The starting design is an antibody Fv set against a largely helical face of an antibiotic biosynthesis monooxygenase from Bacillota.

Target: MIKVIAKSIIKDGELEKVIDLYDELVQKTRQEDGCISYDLFQDINNENILTIVEQWESEEHLETHKKTVHFTRIVPQISDKRLNSEINILTKLK

Starting design: VH: EVQLQQSGPELVKPGASVKISCKTSGYTYSGGYSYWVKQSLGKSLEWIGGNNADNGQTTYKQFFKGKATLTVDKSSSTAYMELRSLTSEDSAVYYCARPIYTAEGETTFWGQGTSVTVSS VL: DIVMTQSQKFMSTSVGDRVSVTCKSSQNVKNFVAWYQQKPGQSPKALIYSAKYRHSGVPDHFTGSGSGTDFTLTISNVQSADLAEYFCQQYYSDVYTFGGGTKLEIK

Predicted complex (target, then binder):
Amino acid sequence: MIKVIAKSIIKDGELEKVIDLYDELVQKTRQEDGCISYDLFQDINNENILTIVEQWESEEHLETHKKTVHFTRIVPQISDKRLNSEINILTKLK
Amino acid sequence: EVQLQQSGPELVKPGASVKISCKTSGYTYSGGYSYWVKQSLGKSLEWIGGNNADNGQTTYKQFFKGKATLTVDKSSSTAYMELRSLTSEDSAVYYCARPIYTAEGETTFWGQGTSVTVSS
Amino acid sequence: DIVMTQSQKFMSTSVGDRVSVTCKSSQNVKNFVAWYQQKPGQSPKALIYSAKYRHSGVPDHFTGSGSGTDFTLTISNVQSADLAEYFCQQYYSDVYTFGGGTKLEIK
């Protein structure tokens, strides 16, 4: 079981478009095999900071996710609207 | 080849319950999303509800809350739907379905259907 | 619940024709629409996802189009094997709904 924290800082004026793109990405990802949870969060201090918190059964399931059509079609469109991003792939210690 | 195999036809009396099974074969993983659809003779398809086997979450169409219960046994790759307090209105063909997402697109696989007949 | 309306319940056509099956949603469902084919005595078969993409193995004479509230399944160069009922379906909401179906008959 792994946890992924995918933080994005969105360009001014692009927030609504990015949230719209996440509608499909979140819906389909939640139905993928091995996806335990996949949730979009907005920072309470900076609305342009969006974070996806993901939980996957295995790293293999996460690698399969990155190859899906919804990932390869949607994620580049979101990337074009980011100023910055950070991804942490984590295992649980406690 | 992915296949969804449903349990056989059911002939039951009003007030009884039935439990329909849907076993997935030819697929590597045991989790993911499945859902159920009712089709009465000569009528359209009605979505009943869906189950996420990776987190246990289940969503029902309001009409089917209290009528249908969806479960999944991941160890056997088998989804179940239980229908209770059966009436003649419940006579239909019931399908299970699974969307499966790949690098080539998504494909929804359907079971062959299970006929349920409620008669006195 | 989001209502999906297929205004034509029956369509009659000939081999080689082009036909369009229409579907209208009661609210904006973006591109979250699928199309299914159901042949007599069979379970449904997925044709189109996300309004316009063909499922794996679906012939290219099936084309999906539309977004928002108006959707179309186009069958070009109709073949006798296309005798079936066609359903649209939205999956924009957590509660899926289907259109009433359009039966295609081949003369």
């Amino acid at each position: 079981m792994i946890k992924v924290i995918a933080k994005s800082i969105i360009k001014d004026g692009e927030l609504e478009k990015v949230i719209d793109l996440y509608d499909e990405l979140v819906q389909k990802t939640r139905q993928e095999d091995g996806c335990i949870s996949y949730d979009l969060f907005q920072d309470i201090n900076n609305e342009n900071i969006l974070t996806i918190v993901e939980q996957w059964e295995s790293e293999e399931h996460l690698e399969t996710h990155k190859k899906t059509v919804h990932f390869t079609r949607i994620v580049p469109q979101i990337s074009d609207k980011r100023l910055n991003s950070e991804i942490n792939i984590l295992t649980k210690l406690k | 080849e992915v296949q969804l195999q449903q349990s056989g036809p059911e002939l039951v009396k009003p007030g009884a319950s039935v439990k329909i099974s849907c076993k997935t074969s030819g697929y590597t993983y045991s989790g993911g999303y499945s859902y159920w659809v009712k089709q009465s003779l000569g009528k359209s398809l009605e979505w009943i509800g869906g189950n996420n086997a990776d987190n246990g979450q289940t969503t029902y169409k309001q009409f089917f809350k209290g009528k249908a219960t969806l479960t999944v046994d991941k160890s056997s790759s088998t989804a179940y739907m239980e229908l209770r307090s059966l009436t003649s209105e419940d006579s239909a063909v019931y399908y299970c379905a699974r969307p499966i997402y790949t690098a080539e697109g998504e494909t929804t696989f359907w079971g062959q259907g299970t006929s349920v007949t409620v008669s006195s | 619940d989001i209502v999906m309306t297929q205004s034509q319940k029956f369509m009659s056509t000939s081999v080689g024709d082009r036909v369009s099956v229409t579907c209208k949603s009661s609210q904006n469902v973006k591109n979250f629409v699928a199309w299914y084919q159901q042949k007599p005595g069979q379970s449904p078969k997925a044709l189109i996802y996300s309004a316009k993409y063909r499922h794996s193995g679906v012939p290219d004479h099936f084309t999906g189009s539309g977004s928002g509230t108006d959707f179309t399944l186009t069958i070009s160069n109709v073949q006798s094997a296309d005798l079936a009922e066609y359903f649209c379906q939205q999956y924009y909401s957590d509660v899926y709904t289907f259109g009433g179906g359009t039966k295609l008959e081949i003369k």

Numbering is sequential along each chain, and binder residues are marked heavy or light. All structures and binding effects here come from computation, not laboratory tests.

Heavy CDR-H1 and CDR-H2 surround the target loop from Glu32 to Cys35. From CDR-H3, heavy Tyr101 lies against target Lys28, Gln31, Glu32 and His70. The light chain covers the helix carrying target Asp20, Asp23, Glu24 and Gln27. This design is the first baseline.

## Round 1: heavy 30 and 33

The swaps are heavy Ser30→Gly + Tyr33→Ala. The serine grazes target Asp33, and the tyrosine rests on target Gln31. The predicted classification is affinity-reducing. Both new residues form backbone hydrogen bonds, heavy Gly30 to Asp33 and Ala33 to Gln31, but heavy Tyr27 loses its bond to Asp33. The new bonds may not repay the loss of the ring. The baseline stays.

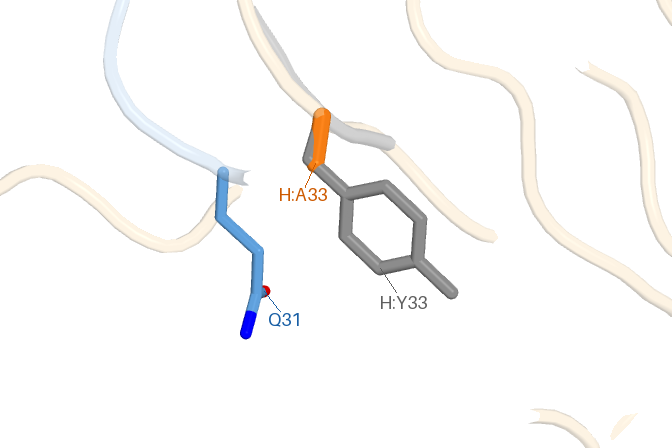
Heavy Tyr33→Ala beside target Gln31, with the old side chain gray, the new one orange and the target blue. The close-ups each come from a single predicted structure, whose polar contacts are dashed; the description keeps to bonds found in a majority of the models.

## Round 2: heavy 27 and light 53

Heavy Tyr27→His + light Tyr53→Trp replaces a hydrogen-bond partner of target Asp33 and a ring against target Arg73. The pair is predicted to yield a much looser binder. The pose changes: heavy His27 finds no steady contact, while light Trp53 meets target Glu16, Lys17 and Asp20. These contacts belong to a different placement and apparently do not replace the original ones.

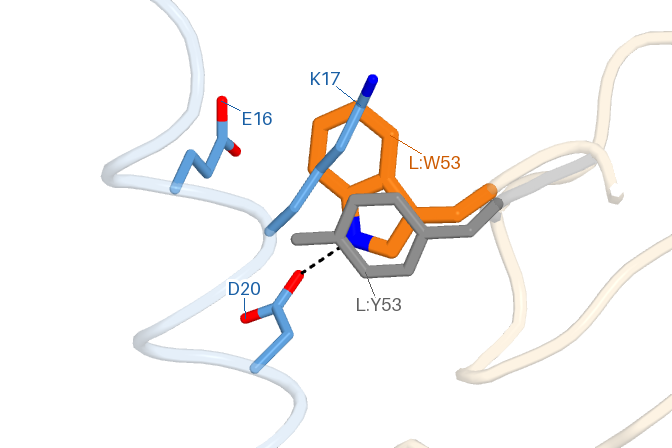
Light Tyr53→Trp with target Glu16, Lys17 and Asp20, the old binder laid onto the new pose.

## Round 3: heavy 32 and 99

In heavy Gly32→Leu + Pro99→Phe, the glycine skims target Gln31 to Asp33 and the proline brushes Gln31. My read is a probable large loss in predicted affinity. No reliable placement emerges. Slight contact need not mean spare room, and either bulkier side chain could crowd the interface or reshape its loop.

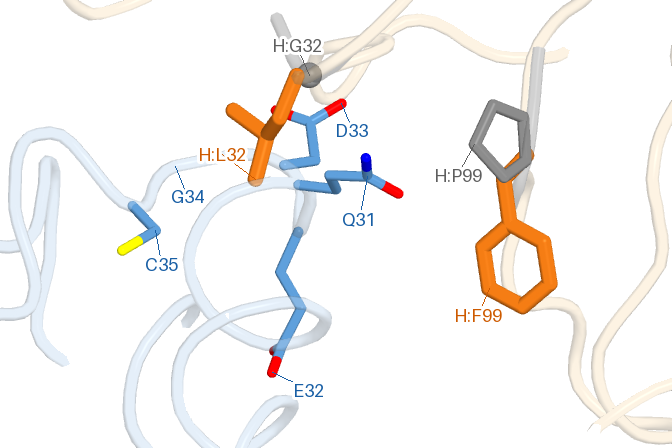
Heavy Gly32→Leu + Pro99→Phe laid onto the baseline pose, with target Gln31 to Cys35.

## Round 4: heavy 32 and 99 again

Heavy Gly32→Tyr + Pro99→Leu changes the same residues bordering target Gln31. The flag is a possible large loss of computed affinity. Again the complex has no dependable pose. Glycine's flexibility or proline's constraint may be needed here, though the paired swaps cannot say which.

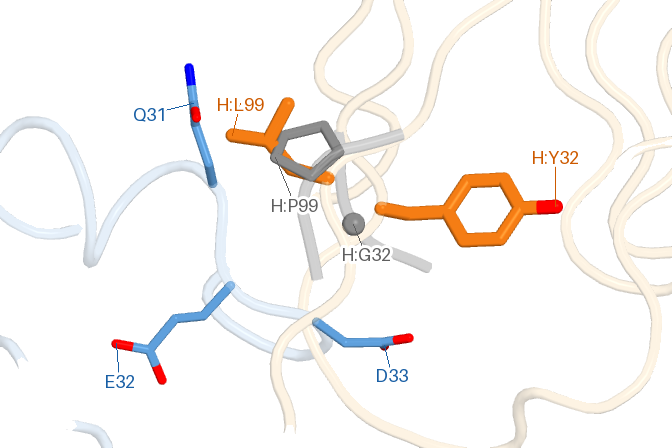
Heavy Gly32→Tyr + Pro99→Leu laid onto the baseline pose, with target Gln31, Glu32 and Asp33.

## Round 5: heavy 33 and 101

Heavy Tyr33→Leu + Tyr101→Thr replaces two rings touching target Gln31. Heavy Tyr101 also hydrogen-bonds to it and reaches target Lys28, Glu32 and His70. The prediction classes this as strongly affinity-reducing. The binder's position becomes uncertain, plausibly because too much central packing disappears at once.

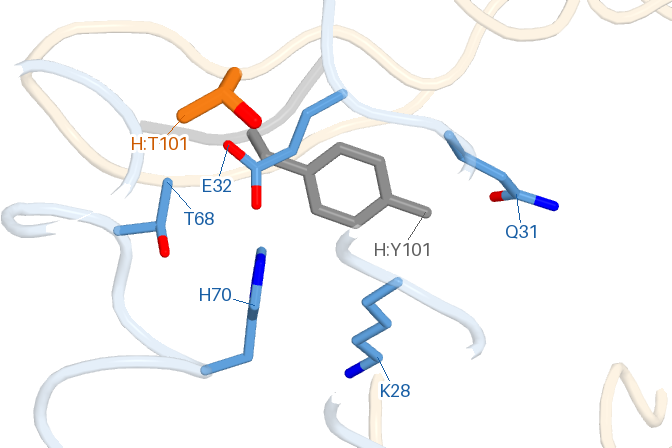
Heavy Tyr101→Thr laid onto the baseline pose, with target Lys28, Gln31, Glu32 and His70.

## Round 6: heavy 31 and 52

Next is heavy Gly31→Ser + Asn52→Leu. The glycine's backbone bonds to target Asp33, and the asparagine bonds to the backbone of target Arg30. The expected result is a far looser binder, with no settled pose. Leucine's side chain cannot hydrogen-bond, which may leave the target backbone unpartnered, although the serine could also contribute.

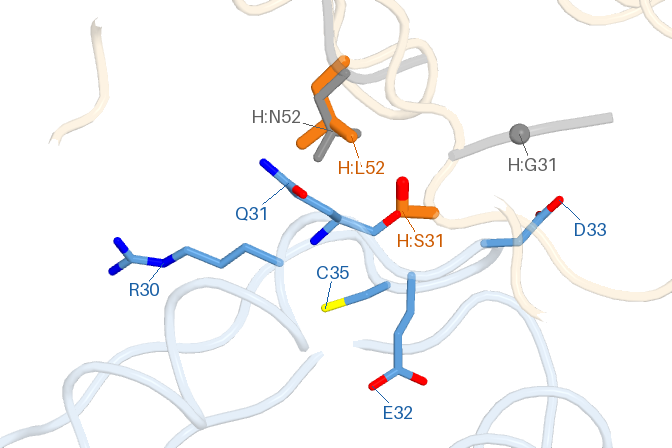
Heavy Gly31→Ser + Asn52→Leu laid onto the baseline pose, with target Arg30 to Asp33.

## Round 7: heavy 31 and light 32

Heavy Gly31→Trp + light Phe32→Ala alters the backbone partner of target Asp33 and the ring covering target Asp23 and Glu24. I read this as a likely steep fall in modelled affinity. The variant cannot be placed with confidence. Tryptophan may crowd the target loop while alanine uncovers the helix.

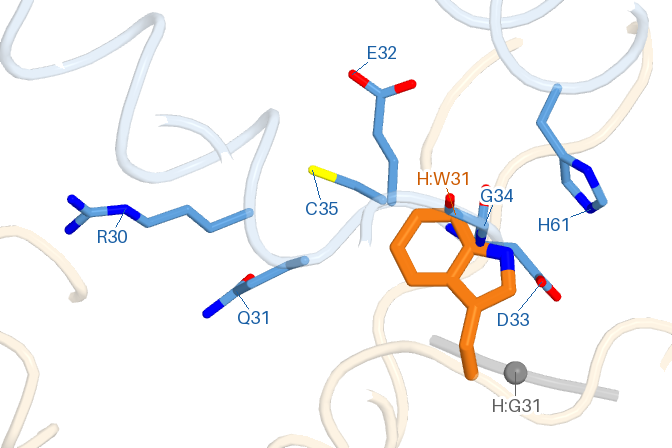
Heavy Gly31→Trp laid onto the baseline pose, with target Arg30 to Cys35 and His61.

## Round 8: heavy 101 and 102

Heavy Tyr101→Val + Thr102→Asn changes the ring between target Lys28 and His70 and its neighbour, which bonds backbone to backbone with target Val69. The prediction flags a possible major affinity loss. No trustworthy pose results. Like threonine, valine probably lacks the reach to span the tyrosine's site, though neither is tested alone.

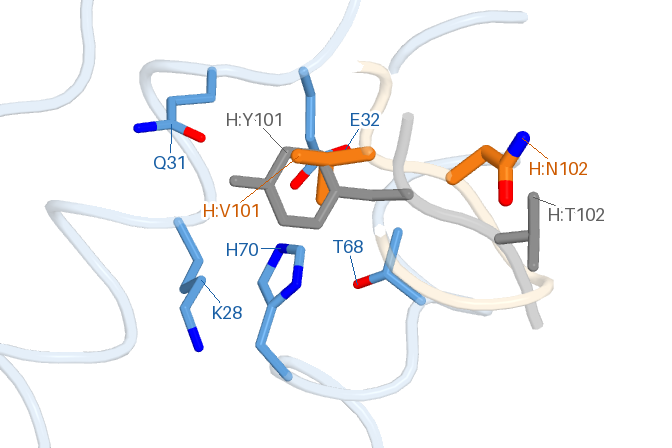
Heavy Tyr101→Val + Thr102→Asn with target Lys28, Gln31, Glu32, Thr68 and His70.

## Round 9: heavy 29 and light 91

The swaps are heavy Tyr29→Phe + light Tyr91→Ser. The heavy tyrosine touches target Asp33 and His61 and hydrogen-bonds to Thr64. The light one lies against target Gln27 and bonds to it through the backbone. The predicted classification is affinity-enhancing, and this becomes the baseline.

Heavy Phe29 now contacts target Asp33, Glu60, His61 and Thr64, suggesting that the ring settles more fully without its hydroxyl. Light Ser91 keeps the backbone bond, which needs no ring. At target Asp33, heavy Ser30 gains a backbone hydrogen bond as heavy Tyr27 loses its own bond. Neither swap can take sole credit.

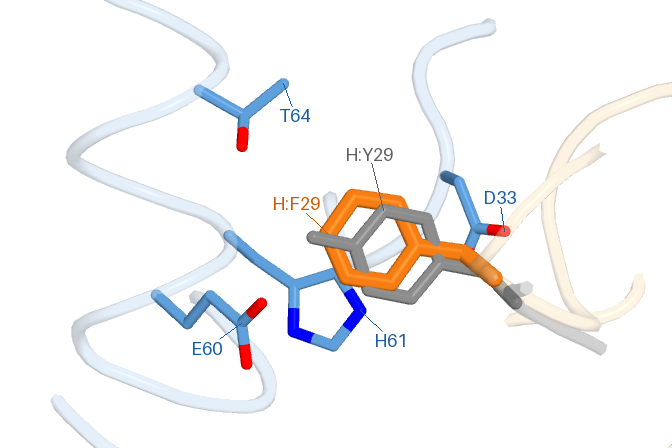
Heavy Tyr29→Phe with target Asp33, Glu60, His61 and Thr64.

## Round 10: heavy 30 and 54

In heavy Ser30→Lys + Asp54→Asn, the serine's backbone bonds to target Asp33. The aspartate sits near that same acid, touching target Gly34 and Cys35 and bonding to the Gly34 backbone. The pair is predicted to yield a tighter binder and is carried forward.

Heavy Lys30 keeps the backbone bond. Heavy Asn54 bonds to the backbone of target Glu32, Gly34 and Cys35 and rests against Asp33. The amide probably helps by removing repulsion and adding a hydrogen-bond donor. The lysine may also suit this acidic patch, though it shows no salt bridge.

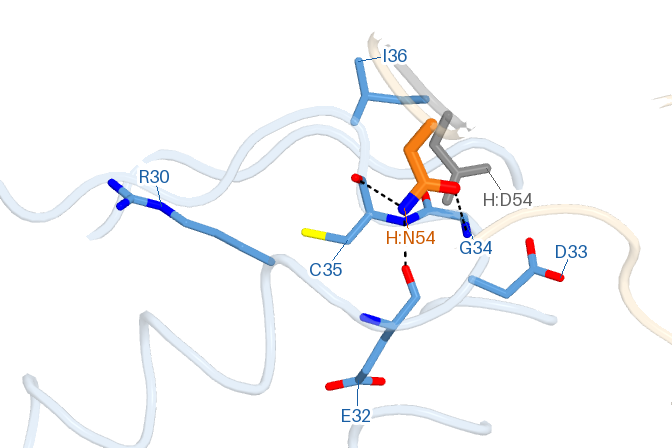
Heavy Asp54→Asn with target Arg30 and Glu32 to Ile36.

## Round 11: heavy 101 and 102 again

Heavy Tyr101→Arg + Thr102→Pro replaces the central ring, which now also touches target Thr68, and the backbone partner of target Val69. My read is probably a large drop in predicted affinity. The arginine keeps the bond to target Gln31 but loses Glu32 and Thr68 and brings positive charge near Lys28. Proline, which has no backbone NH, makes no steady contact. Both changes plausibly cost something.

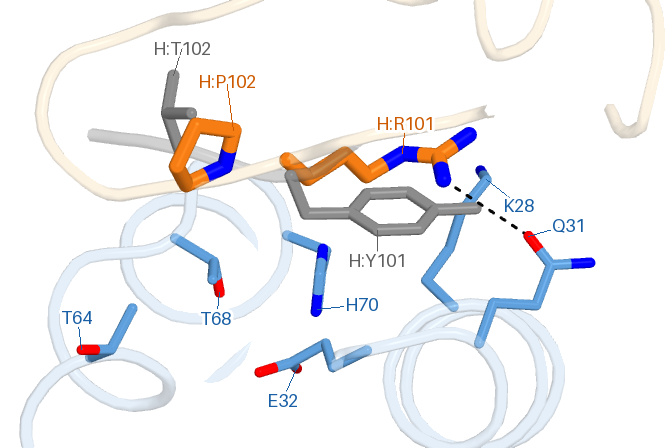
Heavy Tyr101→Arg + Thr102→Pro with target Lys28, Gln31, Glu32, Thr68 and His70.

## Round 12: heavy 32 and light 92

Heavy Gly32→Glu + light Tyr92→Trp changes residues that only brush the target, at Gln31 to Asp33 and at Gln27 respectively. The flag is a possible large loss in modelled affinity. The tryptophan reaches target Asp23, but the glutamate presses against target Asp33, and heavy Phe29 loses target Asp33, Glu60 and Thr64. Crowding compounded by repulsion is a likely cause.

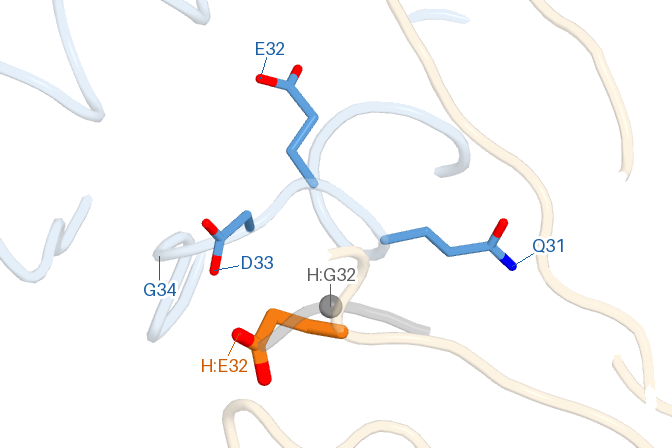
Heavy Gly32→Glu with target Gln31 to Gly34.

## Round 13: heavy 27 and 33

Heavy Tyr27→Ser + Tyr33→Gly removes rings lying against target Asp33 and Gln31, respectively. The computed classification is affinity-reducing. The serine has no lasting contact, and the glycine keeps only the backbone bond to Gln31 that the baseline also makes. Heavy Phe29 slips off target Glu60 and His61, so the rings may support their loop as well as cover the target.

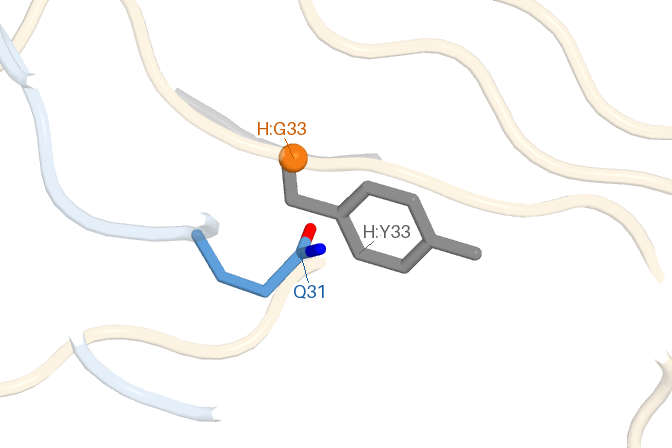
Heavy Tyr33→Gly beside target Gln31.

## Round 14: heavy 101 and 103

Heavy Tyr101→Arg + Ala103→Glu changes the ring between target Lys28 and His70 and an alanine touching target Lys67. A looser binder is predicted. The arginine again sits near Lys28 with reduced packing, while the glutamate gains a backbone bond to Lys67 but no salt bridge. The loss is milder than in round 11, suggesting that proline hurts there, glutamate compensates here, or both.

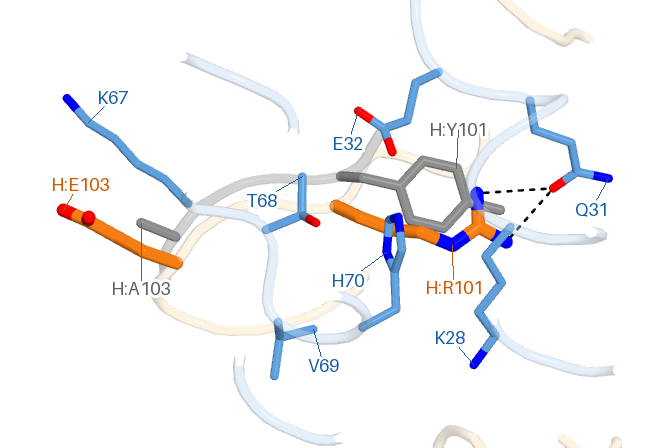
Heavy Tyr101→Arg + Ala103→Glu with target Lys28, Gln31, Glu32 and Lys67 to His70.

## Round 15: heavy 31 and 103

In heavy Gly31→Asp + Ala103→Arg, the glycine's backbone bonds to target Asp33 and the alanine meets target Lys67. I read this as a probable loss of predicted affinity. Both contacts survive, and the aspartate adds backbone bonding. However, each new side chain faces a like charge, which probably outweighs that addition.

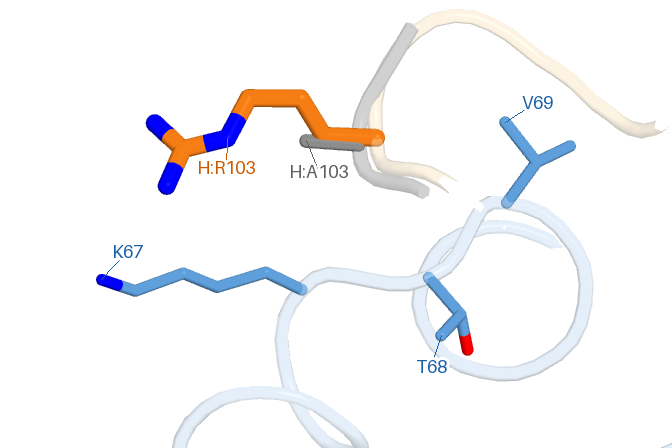
Heavy Ala103→Arg with target Lys67, Thr68 and Val69.

## Round 16: heavy 55 and light 92

Heavy Asn55→Tyr + light Tyr92→Met replaces residues now in only passing contact with target Ile36 and Gln27, respectively. The prediction flags a possible affinity loss. The methionine stays marginal, while the new tyrosine touches target Ser37 and hydrogen-bonds to Arg30 and the Tyr38 backbone. Meanwhile heavy Phe29 loses target Glu60, His61 and Thr64, so a gain at the edge may come at the expense of a better contact.

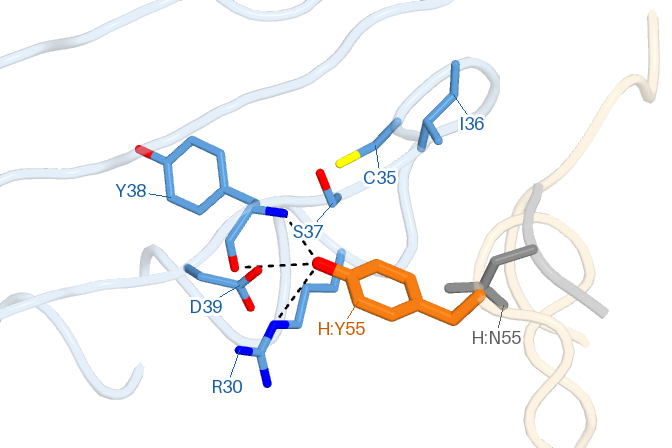
Heavy Asn55→Tyr with target Arg30 and Cys35 to Asp39.

## Round 17: heavy 32 and light 91

Heavy Gly32→Asp + light Ser91→Ala changes the glycine skimming target Gln31 to Asp33 and the backbone partner of target Gln27. The predicted classification is strongly affinity-reducing. The alanine keeps the backbone bond, and the aspartate lies against target Asp33. The contacts alone do not explain so large a loss. Every replacement of heavy Gly32 fares badly, which suggests a need for glycine, though each comes with a second swap.

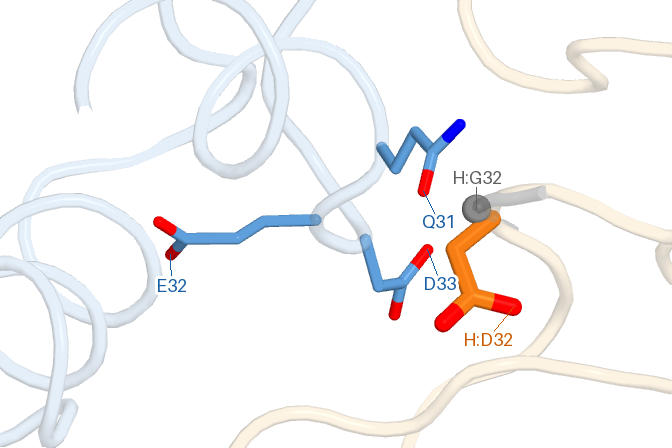
Heavy Gly32→Asp with target Gln31, Glu32 and Asp33.

## What the target wants

The best design is the round 10 baseline, carrying heavy Tyr29→Phe + Ser30→Lys + Asp54→Asn and light Tyr91→Ser. It is predicted to bind far better than the start, with a confidently modelled interface.

Final design: VH: EVQLQQSGPELVKPGASVKISCKTSGYTFKGGYSYWVKQSLGKSLEWIGGNNANNGQTTYKQFFKGKATLTVDKSSSTAYMELRSLTSEDSAVYYCARPIYTAEGETTFWGQGTSVTVSS VL: DIVMTQSQKFMSTSVGDRVSVTCKSSQNVKNFVAWYQQKPGQSPKALIYSAKYRHSGVPDHFTGSGSGTDFTLTISNVQSADLAEYFCQQSYSDVYTFGGGTKLEIK

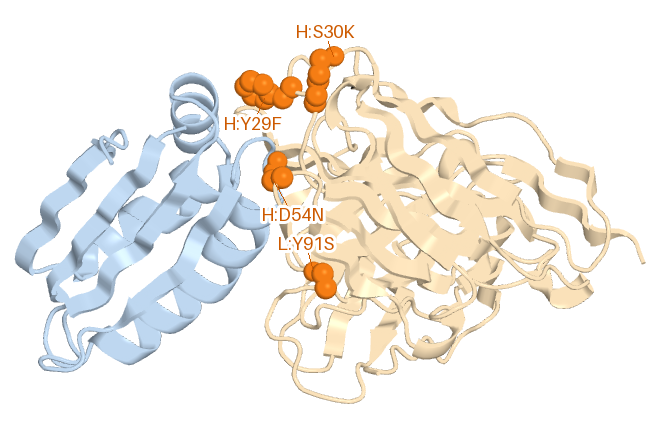
The final complex, with the target pale blue, the binder pale orange and the changed side chains as orange spheres.

The predictions favor a close, polar fit around target Arg30 to Cys35: backbone hydrogen bonds from heavy Lys30 and Gly31, glycine at heavy 32, and neutral amides at heavy 52 and 54. They favor aromatic rings around that fit, with heavy Phe29 against target Glu60, His61 and Thr64, heavy Tyr27 on Asp33, heavy Tyr33 on Gln31, and heavy Tyr101 between Lys28 and His70. Heavy Pro99 and Thr102 are worth keeping, as are light Phe32 and Tyr53, while a small serine suffices at light 91.

The salt bridges from light Lys30 to target Asp20 and Asp23, heavy Glu106 to target Lys28, and heavy Lys74 to target Glu57 persist but are untested. With all swaps made in pairs, individual preferences remain inferences. The predictions disfavor acids beside target Asp33, positive charges beside target Lys28 or Lys67, bulk at heavy 31 or 32, and new edge contacts that pull heavy Phe29 from its site.